Student: The target is an ACT domain-containing protein from unclassified Chloroflexota.

Target sequence: MYSEEARYEIHLKGHLDERWAARFEGMSINNNLDPQGFPITVLSGVVADQAALHGVLIKIRDIGIPVISINRIGSK

Starting antibody Fv, with VH and VL each numbered sequentially: VH: EVQLEESGGGLVTPGGSLRLSCAASGYTFSSYDMSWVRQTPEKRLEWVAFIMNNSNYISYPDTVKGRFTISRDDAKNTLYLQMSSLQSEDTAMYYCTRHFFNHFEYWGRGTTLTVSS VL: QAVVTQESALTTSPGETVTLTCRSSTGLDDEDVSYNWVQEKPDHLFTGLIGATNIRAAGVPVRFSGSLIGGKAALTITGAQTEDEAIYFCALTYKVRWVFGGGTKLTVL

Predicted complex (target, then binder):
Amino acid sequence: MYSEEARYEIHLKGHLDERWAARFEGMSINNNLDPQGFPITVLSGVVADQAALHGVLIKIRDIGIPVISINRIGSK
Amino acid sequence: EVQLEESGGGLVTPGGSLRLSCAASGYTFSSYDMSWVRQTPEKRLEWVAFIMNNSNYISYPDTVKGRFTISRDDAKNTLYLQMSSLQSEDTAMYYCTRHFFNHFEYWGRGTTLTVSS
Amino acid sequence: QAVVTQESALTTSPGETVTLTCRSSTGLDDEDVSYNWVQEKPDHLFTGLIGATNIRAAGVPVRFSGSLIGGKAALTITGAQTEDEAIYFCALTYKVRWVFGGGTKLTVL
């Protein structure tokens, strides 16, 4: 059986605040700057499967913050 | 009910120093980026300082760099602006603001700084 | 160098749609900048309306919308109300720096 569980790192354009942290249970939120000095949010954590990943993306859509990248780090 | 209350404004002679404070309530202060913005007597808005929530990043425009220092005390829910070498051009109403997506979301009511001889 | 230009004044009527514009002459790429919109009412009552060009702040009525058209930012009020009479500032945002425009006084008659 193929495991869909993986660690993801999602970069968002701009900084999030605590109002949104609870919506991303099990994921960390780090406000940072990219190498060029633009504000980004790094949202990272383990996501159980593709349905859970789409659930995270729907929450981001509802906030309205643009997604810069979605990276699957590993299948642990 | 986010509330931001500035204080510490007053009359200062050129070359003087003053510290502004901004008391925050109604939200988790440490989770938000904050700025100081001023409105001059000519009604122009000028951003003067930015401080990131959980990082050591601080930004200033060239007009105040080296003279103004923004800081925060998350245990006291307070934002500060230490101003030195004050000039007549620094006369303004000073506002603290809370950021959301790098925009100015909530504003206080302001505190007035007058630099005059 | 960053100059942000807004109309000095606009007049509209209740129920009408009005668009305020914000133009910058910076030479920066459109994808590297964004715009904030801030409302000032008497006396010194400032409220953030729009950030990241098109994101409404919490509690802002849906009649306010922001957009970017050809490198110019726009604040559109669909169905203006008398309480929308105010001064509207835009701010050009580049990285972690902001430059405000001169503000537009909106009169609603």
């Amino acid at each position: 059986m193929y495991s869909e569980e993986a660690r993801y790192e999602i970069h968002l354009k701009g900084h999030l605040d605590e109002r949104w942290a609870a919506r991303f249970e099990g994921m960390s939120i780090n406000n940072n700057l990219d190498p060029q000095g633009f504000p980004i949010t790094v949202l990272s954590g383990v996501v159980a499967d593709q349905a859970a990943l789409h659930g995270v993306l729907i929450k981001i859509r509802d906030i309205g913050i643009p997604v810069i990248s979605i990276n699957r780090i590993g299948s642990k | 009910e986010v509330q931001l209350e500035e204080s510490g404004g007053g009359l200062v002679t050129p070359g003087g120093s003053l510290r502004l404070s901004c008391a925050a309530s109604g939200y988790t202060f440490s989770s938000y980026d904050m700025s100081w913005v001023r409105q001059t007597p000519e009604k122009r808005l000028e951003w003067v300082a930015f401080i990131m929530n959980n990082s050591n990043y601080i930004s200033y425009p060239d007009t105040v760099k080296g003279r103004f220092t923004i800081s925060r005390d998350d245990a006291k829910n307070t934002l500060y602006l230490q101003m030195s070498s004050l000039q007549s051009e620094d006369t303004a109403m000073y506002y603290c603001t809370r950021h959301f997506f790098n925009h100015f979301e909530y504003w206080g009511r302001g505190t007035t700084l007058t630099v005059s001889s | 160098q960053a100059v942000v230009t807004q109309e000095s004044a606009l007049t509209t009527s209740p129920g009408e749609t009005v668009t305020l514009t914000c133009r910058s002459s910076t030479g920066l790429d459109d994808e590297d900048v964004s715009y904030n919109w801030v409302q000032e009412k008497p006396d010194h009552l400032f409220t953030g309306l729009i950030g990241a060009t098109n994101i409404r702040a919490a509690g802002v009525p849906v009649r306010f919308s922001g957009s970017l058209i050809g490198g110019k930012a726009a604040l559109t009020i669909t169905g203006a109300q008398t309480e929308d009479e105010a001064i509207y500032f835009c701010a050009l945002t580049y990285k972690v720096r902001w430059v405000f425009g001169g503000g537009t006084k909106l009169t609603v008659l």

Tutor: All structures and effects on binding here are computed, not measured.

Student: In the first trial, does VH p.Tyr32His + VL p.Lys95Ala help or hurt?

Tutor: It is predicted to hurt. VH Tyr32 lay against target Asp17, while VL Lys95 lined target Gln36, Gly37 and Phe38 and hydrogen-bonded to the Gln36 backbone. The variant cannot be placed reliably, and either substitution could be responsible.

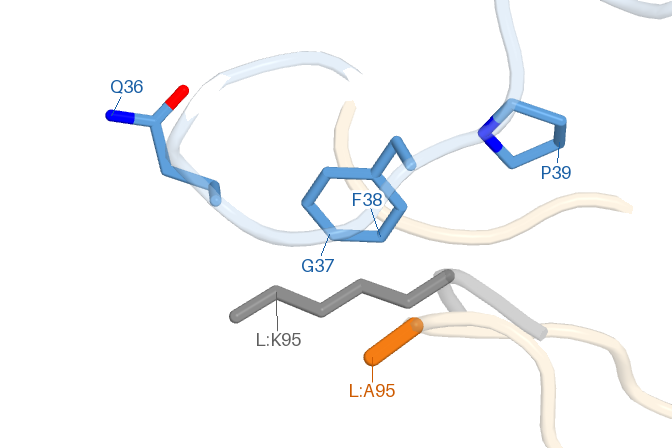
VL p.Lys95Ala near target Gln36 to Pro39, with the old side chain gray, the new one orange and target residues blue. Only one of the repeated predictions is pictured each time, with dashes for its possible hydrogen bonds; the text goes by what most predictions agree on, which may be fewer bonds.

Student: How does VH p.Thr28Arg affect the bound state?

Tutor: Its computed stability is about the same. A hydrogen bond to target Glu18 becomes a salt bridge, apparently an even trade. The starting design remains the incumbent.

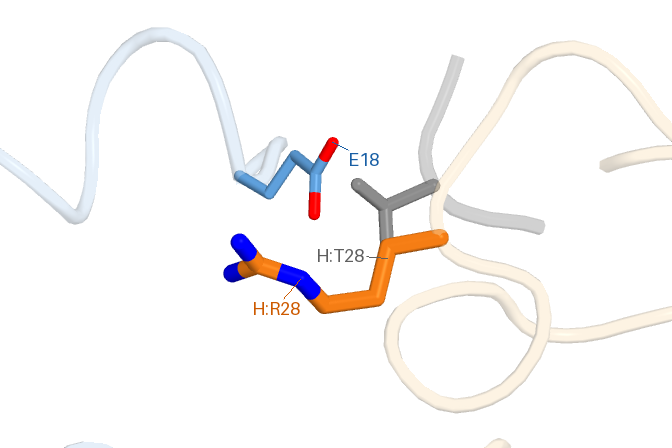
VH p.Thr28Arg beside target Glu18.

Student: VH p.Thr28Glu + VH p.Met52Tyr: good idea or bad?

Tutor: Bad, as predicted binding drops. VH Thr28 bonded to target Glu18, and VH Met52 rested on target His15 and Leu33. Glutamate might repel Glu18, or tyrosine might crowd its neighbours, but no dependable pose emerges to tell us.

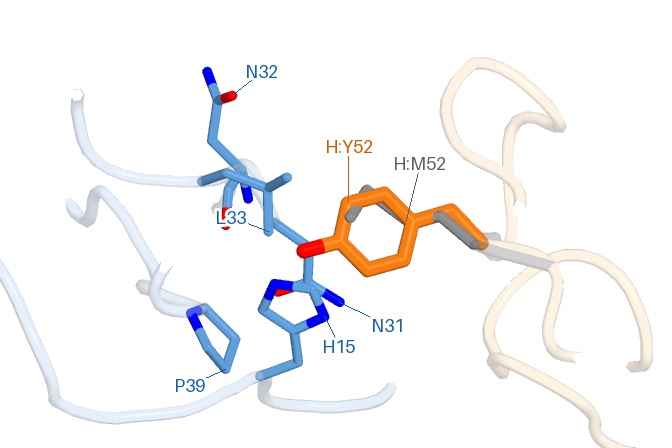
VH p.Met52Tyr laid onto the earlier pose, near target His15, Asn31, Asn32, Leu33 and Pro39.

Student: Would VH p.Ser31Asn disrupt binding?

Tutor: Yes, in the prediction. Serine only grazed target Leu16 and Glu18, yet asparagine leaves the pose uncertain. Such faint contacts don't explain the loss.

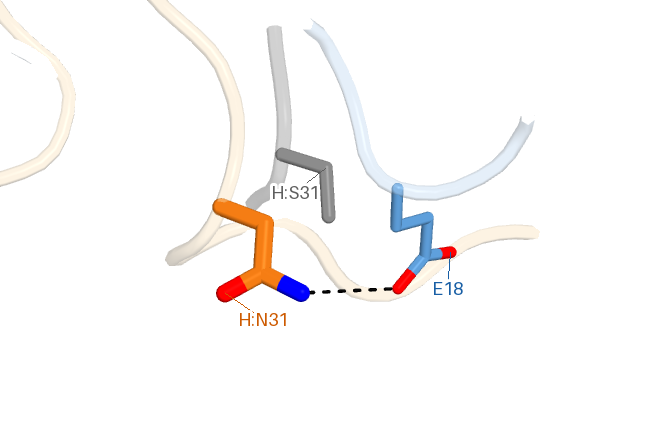
VH p.Ser31Asn beside target Glu18.

Student: Does VH p.Phe101Asn + VH p.Asn102Ile strengthen or weaken the complex?

Tutor: It strengthens the modelled complex and becomes the incumbent. VH Phe101 sat on target Leu16 and Ile65; asparagine instead meets Gly14 and His15, hydrogen-bonding to the His15 backbone. Isoleucine keeps position 102 on target Pro39 and adds His15, although VH Phe100 eases off target Asp17. The pair plausibly matches a polar group to exposed backbone and a hydrocarbon to proline.

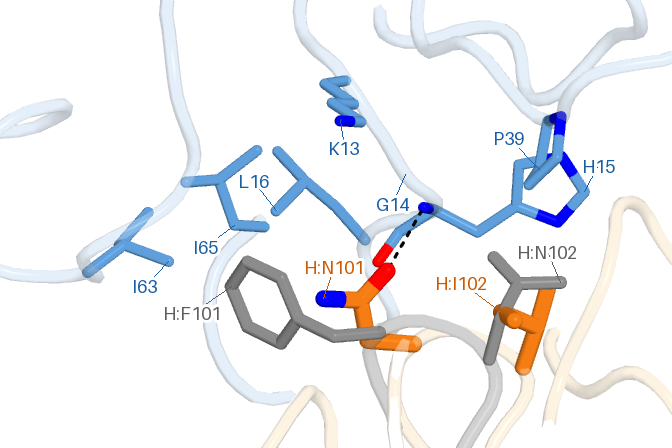
VH p.Phe101Asn + VH p.Asn102Ile among target Lys13 to Leu16, Pro39, Ile63 and Ile65.

Student: Does VH p.Tyr57His + VH p.Phe100Ser help or hurt?

Tutor: It hurts predicted binding. Histidine keeps tyrosine's contact with target Leu33, and serine settles against target Asp17, which phenylalanine only brushed. But the pose shifts, gaining contacts with target Asn31 and breaking the backbone bond made by VH Asn101, which may be the cost.

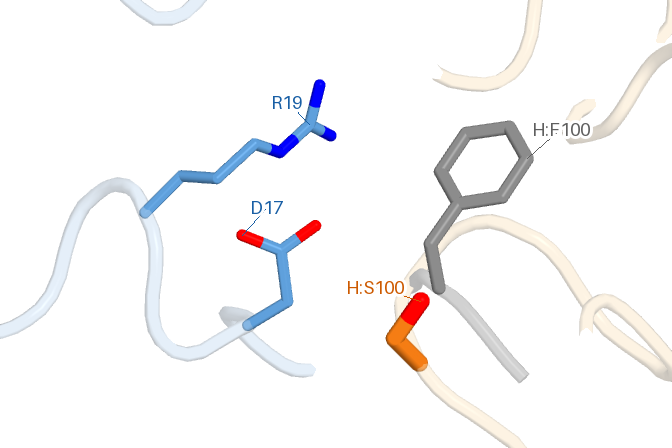
VH p.Phe100Ser near target Asp17 and Arg19.

Student: What is the impact of VH p.Glu105Tyr on the bound state?

Tutor: It is destabilised in the model, with no trustworthy pose. The glutamate sat near the like charge of target Asp17 but formed a salt bridge with target Arg19. Neutral tyrosine cannot replace that bridge, which seems to matter more here than the repulsion.

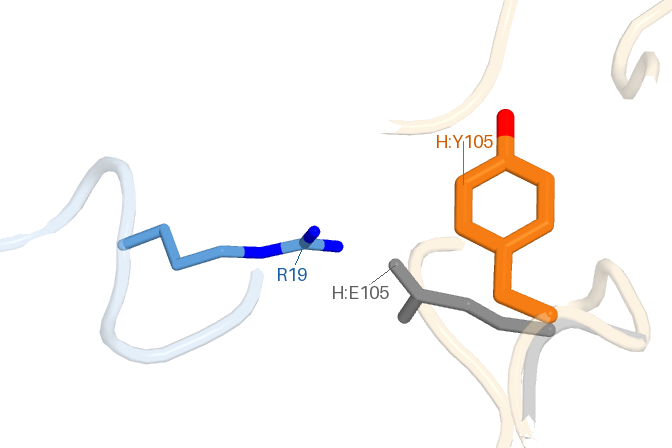
VH p.Glu105Tyr laid onto the earlier pose, beside target Arg19.

Student: Is VH p.Ser31Tyr a good idea?

Tutor: No, computed affinity falls. Serine skimmed target Asp17 and Glu18, whereas tyrosine just brushes target Asn31. VH Asp33, Met52 and Asn53 also pick up that asparagine, but the ring itself finds no real surface to rest on.

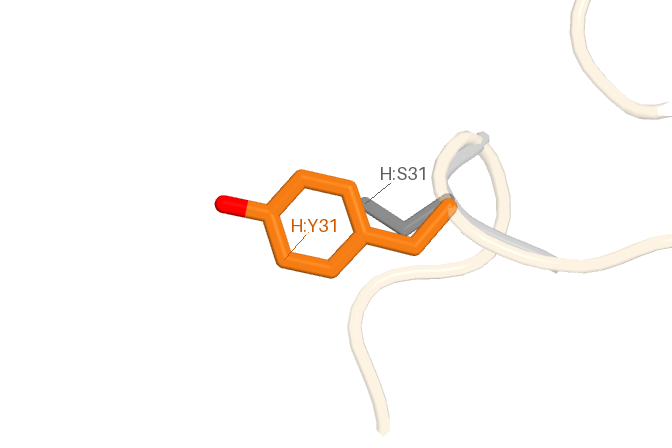
VH p.Ser31Tyr, with the old binder laid onto the new pose and no target residue close enough to draw.

Student: Would VH p.Ser31Trp disrupt binding?

Tutor: No, it enhances predicted binding and is carried forward. Where serine hardly reached the target, tryptophan spreads across Asp17, Glu18, helical Ala21 and strand residue Ile29. VH Asn54 also gains a hydrogen bond to the target Asn31 backbone. Given tyrosine's result, the indole's breadth and shape probably matter more than aromaticity alone.

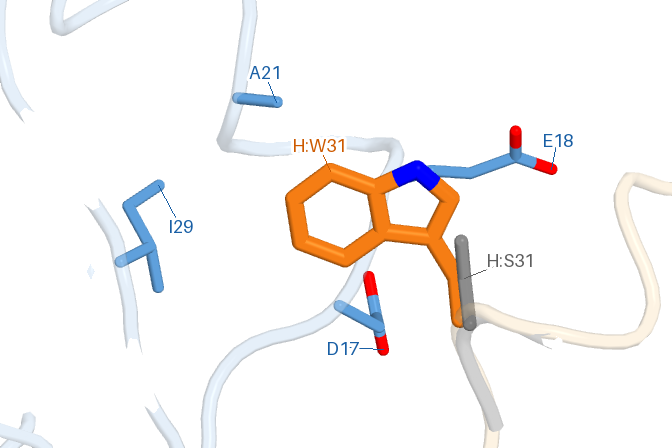
VH p.Ser31Trp with target Asp17, Glu18, Ala21 and Ile29.

Student: Is the complex stronger or weaker with VH p.Tyr57Gly + VH p.Phe100Met?

Tutor: Weaker, by the calculation. Glycine gives up tyrosine's packing on target Leu33, and methionine, like phenylalanine, only skirts target Asp17 and Arg19. A backbone hydrogen bond between VH Thr28 and target Glu18 also goes. Uncovering the leucine is a plausible cost, though the substitutions aren't separated.

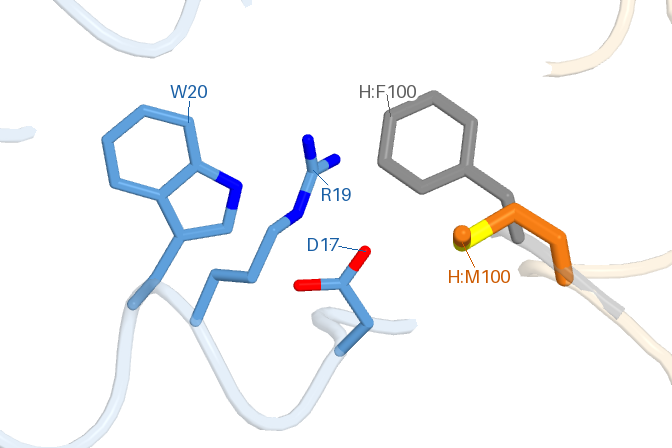
VH p.Phe100Met near target Asp17, Arg19 and Trp20.

Student: Does VH p.Trp31His help or hurt?

Tutor: It hurts badly in the prediction, leaving no settled pose. The smaller, more polar ring presumably cannot span target Asp17, Glu18, Ala21 and Ile29 as tryptophan does.

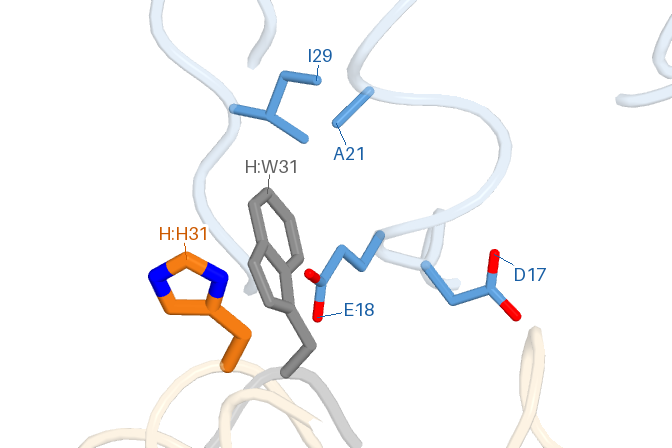
VH p.Trp31His with target Asp17, Glu18, Ala21 and Ile29.

Student: How would you characterise the bound state with VH p.Arg98Tyr?

Tutor: Greatly destabilised, as modelled. Tyrosine removes a like charge near target Arg19 and makes no lasting target contact, while VH Asp33 and Phe100 gain contacts. None of that explains the loss; perhaps the arginine supports the shape of CDR-H3.

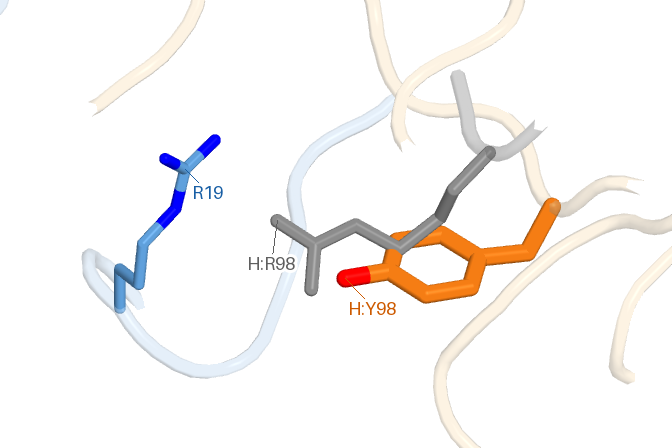
VH p.Arg98Tyr near target Arg19.

Student: VL p.Ser34Glu: good or bad for binding?

Tutor: Good: predicted affinity rises, giving a new incumbent. This CDR-L1 serine had no consistent partner. Glutamate, longer and negatively charged, reaches target Lys13 and forms a salt bridge, the likely source of the gain.

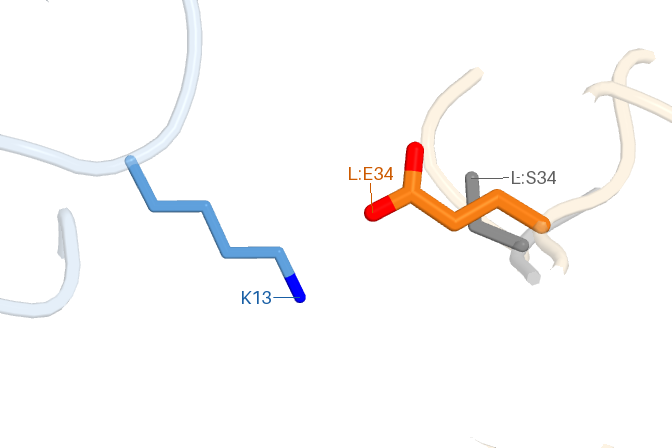
VL p.Ser34Glu beside target Lys13.

Student: Would VL p.Asp32Lys disturb binding?

Tutor: No, computed binding looks about the same, so the incumbent stays. Both side chains lean on target Phe38, suggesting that this contact cares little about charge.

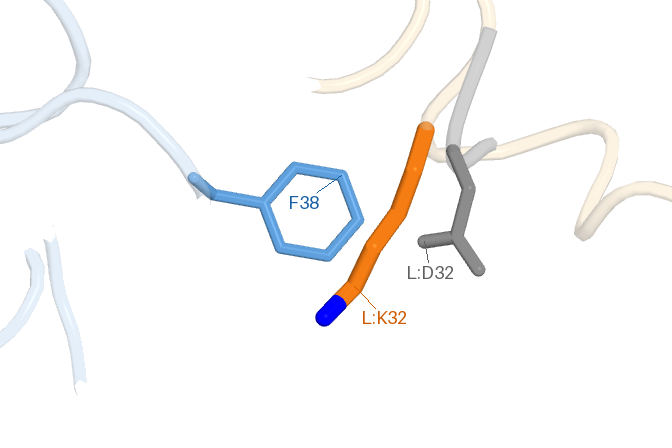
VL p.Asp32Lys beside target Phe38.

Student: Does VH p.Asn53Leu strengthen or weaken the complex?

Tutor: It weakens the predicted complex sharply, and the pose becomes unreliable. This CDR-H2 asparagine hydrogen-bonded to Asn31 on a target strand. Leucine is similar in size but cannot make that bond, so polarity appears important.

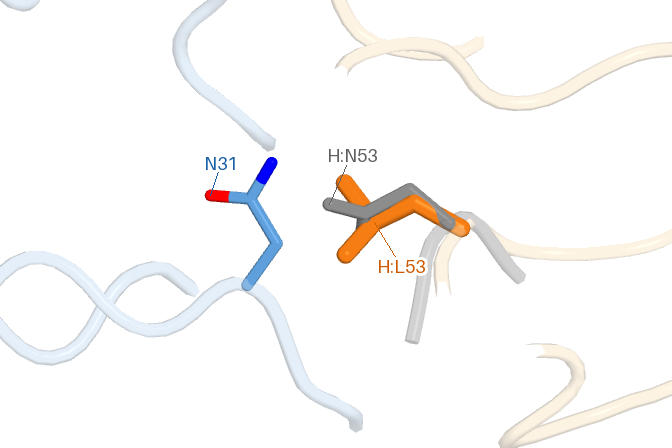
VH p.Asn53Leu beside target Asn31.

Student: Does VH p.Phe100Arg help or hurt?

Tutor: It is expected to hurt a great deal. Phenylalanine lightly touched target Asp17 and Arg19; arginine forms a salt bridge with the first but brings positive charge near the second. VH Trp31 also loses its packing on target Asp17 and Ile29. The bridge seems not to repay that disturbance.

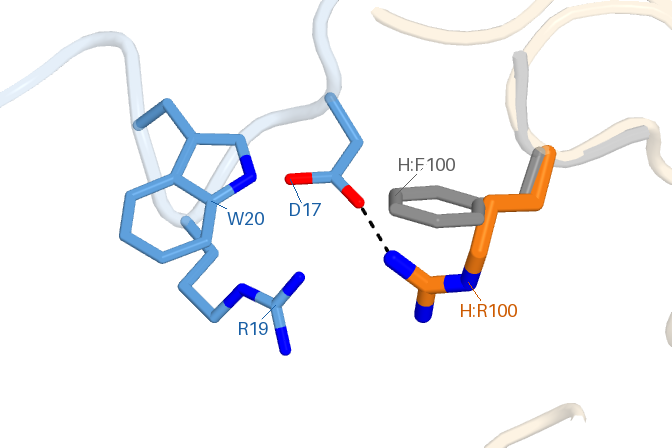
VH p.Phe100Arg near target Asp17, Arg19 and Trp20.

Student: What does VH p.Ile102Leu + VH p.His103Asn do to the bound state?

Tutor: It stabilises it in the model, and both substitutions are kept. Leucine adds target Leu33 to the Pro39 contact isoleucine had, while neither residue at 103 holds the target. VH Trp31 gains a hydrogen bond to the target Leu16 backbone, and VH Tyr32 bonds to target Asp17 and the Glu18 backbone, though VH Asp33 and Met52 release target His15. The interface seems to settle more snugly, but neither substitution can take sole credit.

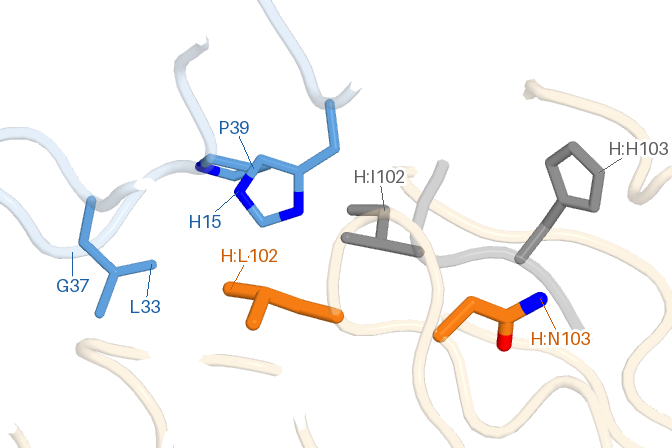
VH p.Ile102Leu + VH p.His103Asn near target His15, Leu33, Gly37 and Pro39.

Student: Is VH p.Phe100Arg + VL p.Lys95His a good idea or a bad one?

Tutor: Bad, with a steep drop in predicted binding. VH Phe100 now rests on target His15, Leu16 and Asp17, and arginine trades that for a salt bridge to Asp17. Hydrogen bonds from VH Tyr32 to target Asp17 and Glu18 disappear. The VL histidine, like the lysine, only grazes the target around Gln36. Arginine is the likelier cause, given its earlier result alone.

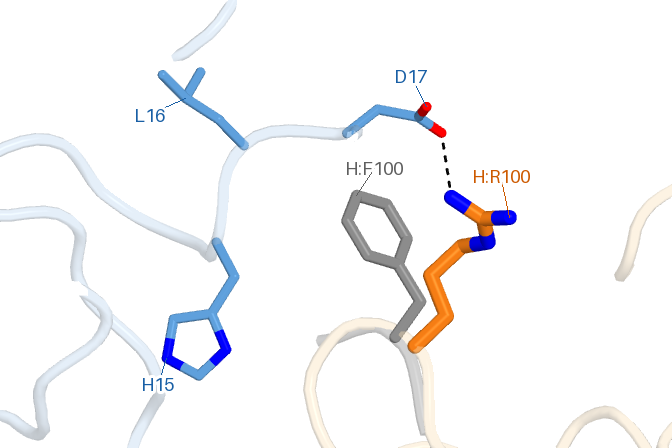
VH p.Phe100Arg with target His15, Leu16 and Asp17.

Student: Which design is best overall, and what does this target want?

Tutor: The best carries VH p.Ser31Trp + VH p.Phe101Asn + VH p.Asn102Leu + VH p.His103Asn + VL p.Ser34Glu. It is predicted to bind far better than the start, with a confidently modelled interface.

Its sequence is: VH: EVQLEESGGGLVTPGGSLRLSCAASGYTFSWYDMSWVRQTPEKRLEWVAFIMNNSNYISYPDTVKGRFTISRDDAKNTLYLQMSSLQSEDTAMYYCTRHFNLNFEYWGRGTTLTVSS VL: QAVVTQESALTTSPGETVTLTCRSSTGLDDEDVEYNWVQEKPDHLFTGLIGATNIRAAGVPVRFSGSLIGGKAALTITGAQTEDEAIYFCALTYKVRWVFGGGTKLTVL

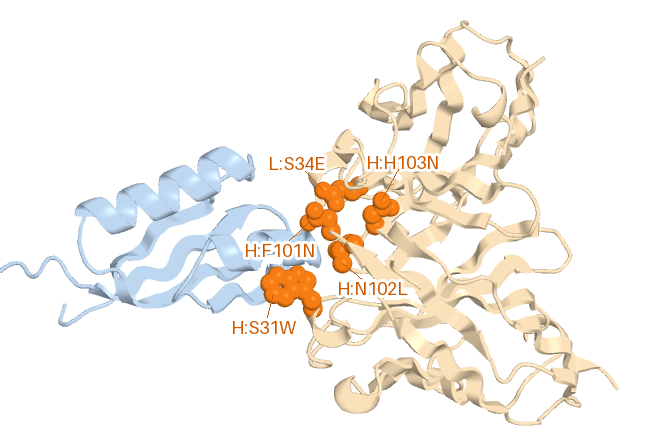
The final complex, target pale blue and binder pale orange, with side chains that differ from the start as orange spheres.

Tutor: The predictions favor a broad tryptophan at VH 31, reaching from target Asp17 to Ala21 and Ile29. They favor hydrogen bonding from VH Thr28, Tyr32 and Asn101 to the target's His15 to Glu18 stretch, with VH Phe100 packed alongside, and from VH Asn53 to target Asn31. Target Leu33 suits hydrophobic cover from VH Met52, Tyr57 and Leu102 and VL Val96, with the leucine also covering target Pro39. Glutamate is favored at VL 34, although in the final model it lies against target Phe38 and its bridge to Lys13 is no longer seen.

The predictions argue against asparagine, tyrosine or histidine at VH 31, leucine at VH 53, arginine at VH 100, and tyrosine in place of VH Arg98 or Glu105. They favor a new salt bridge only where it spares the surrounding packing and hydrogen bonds.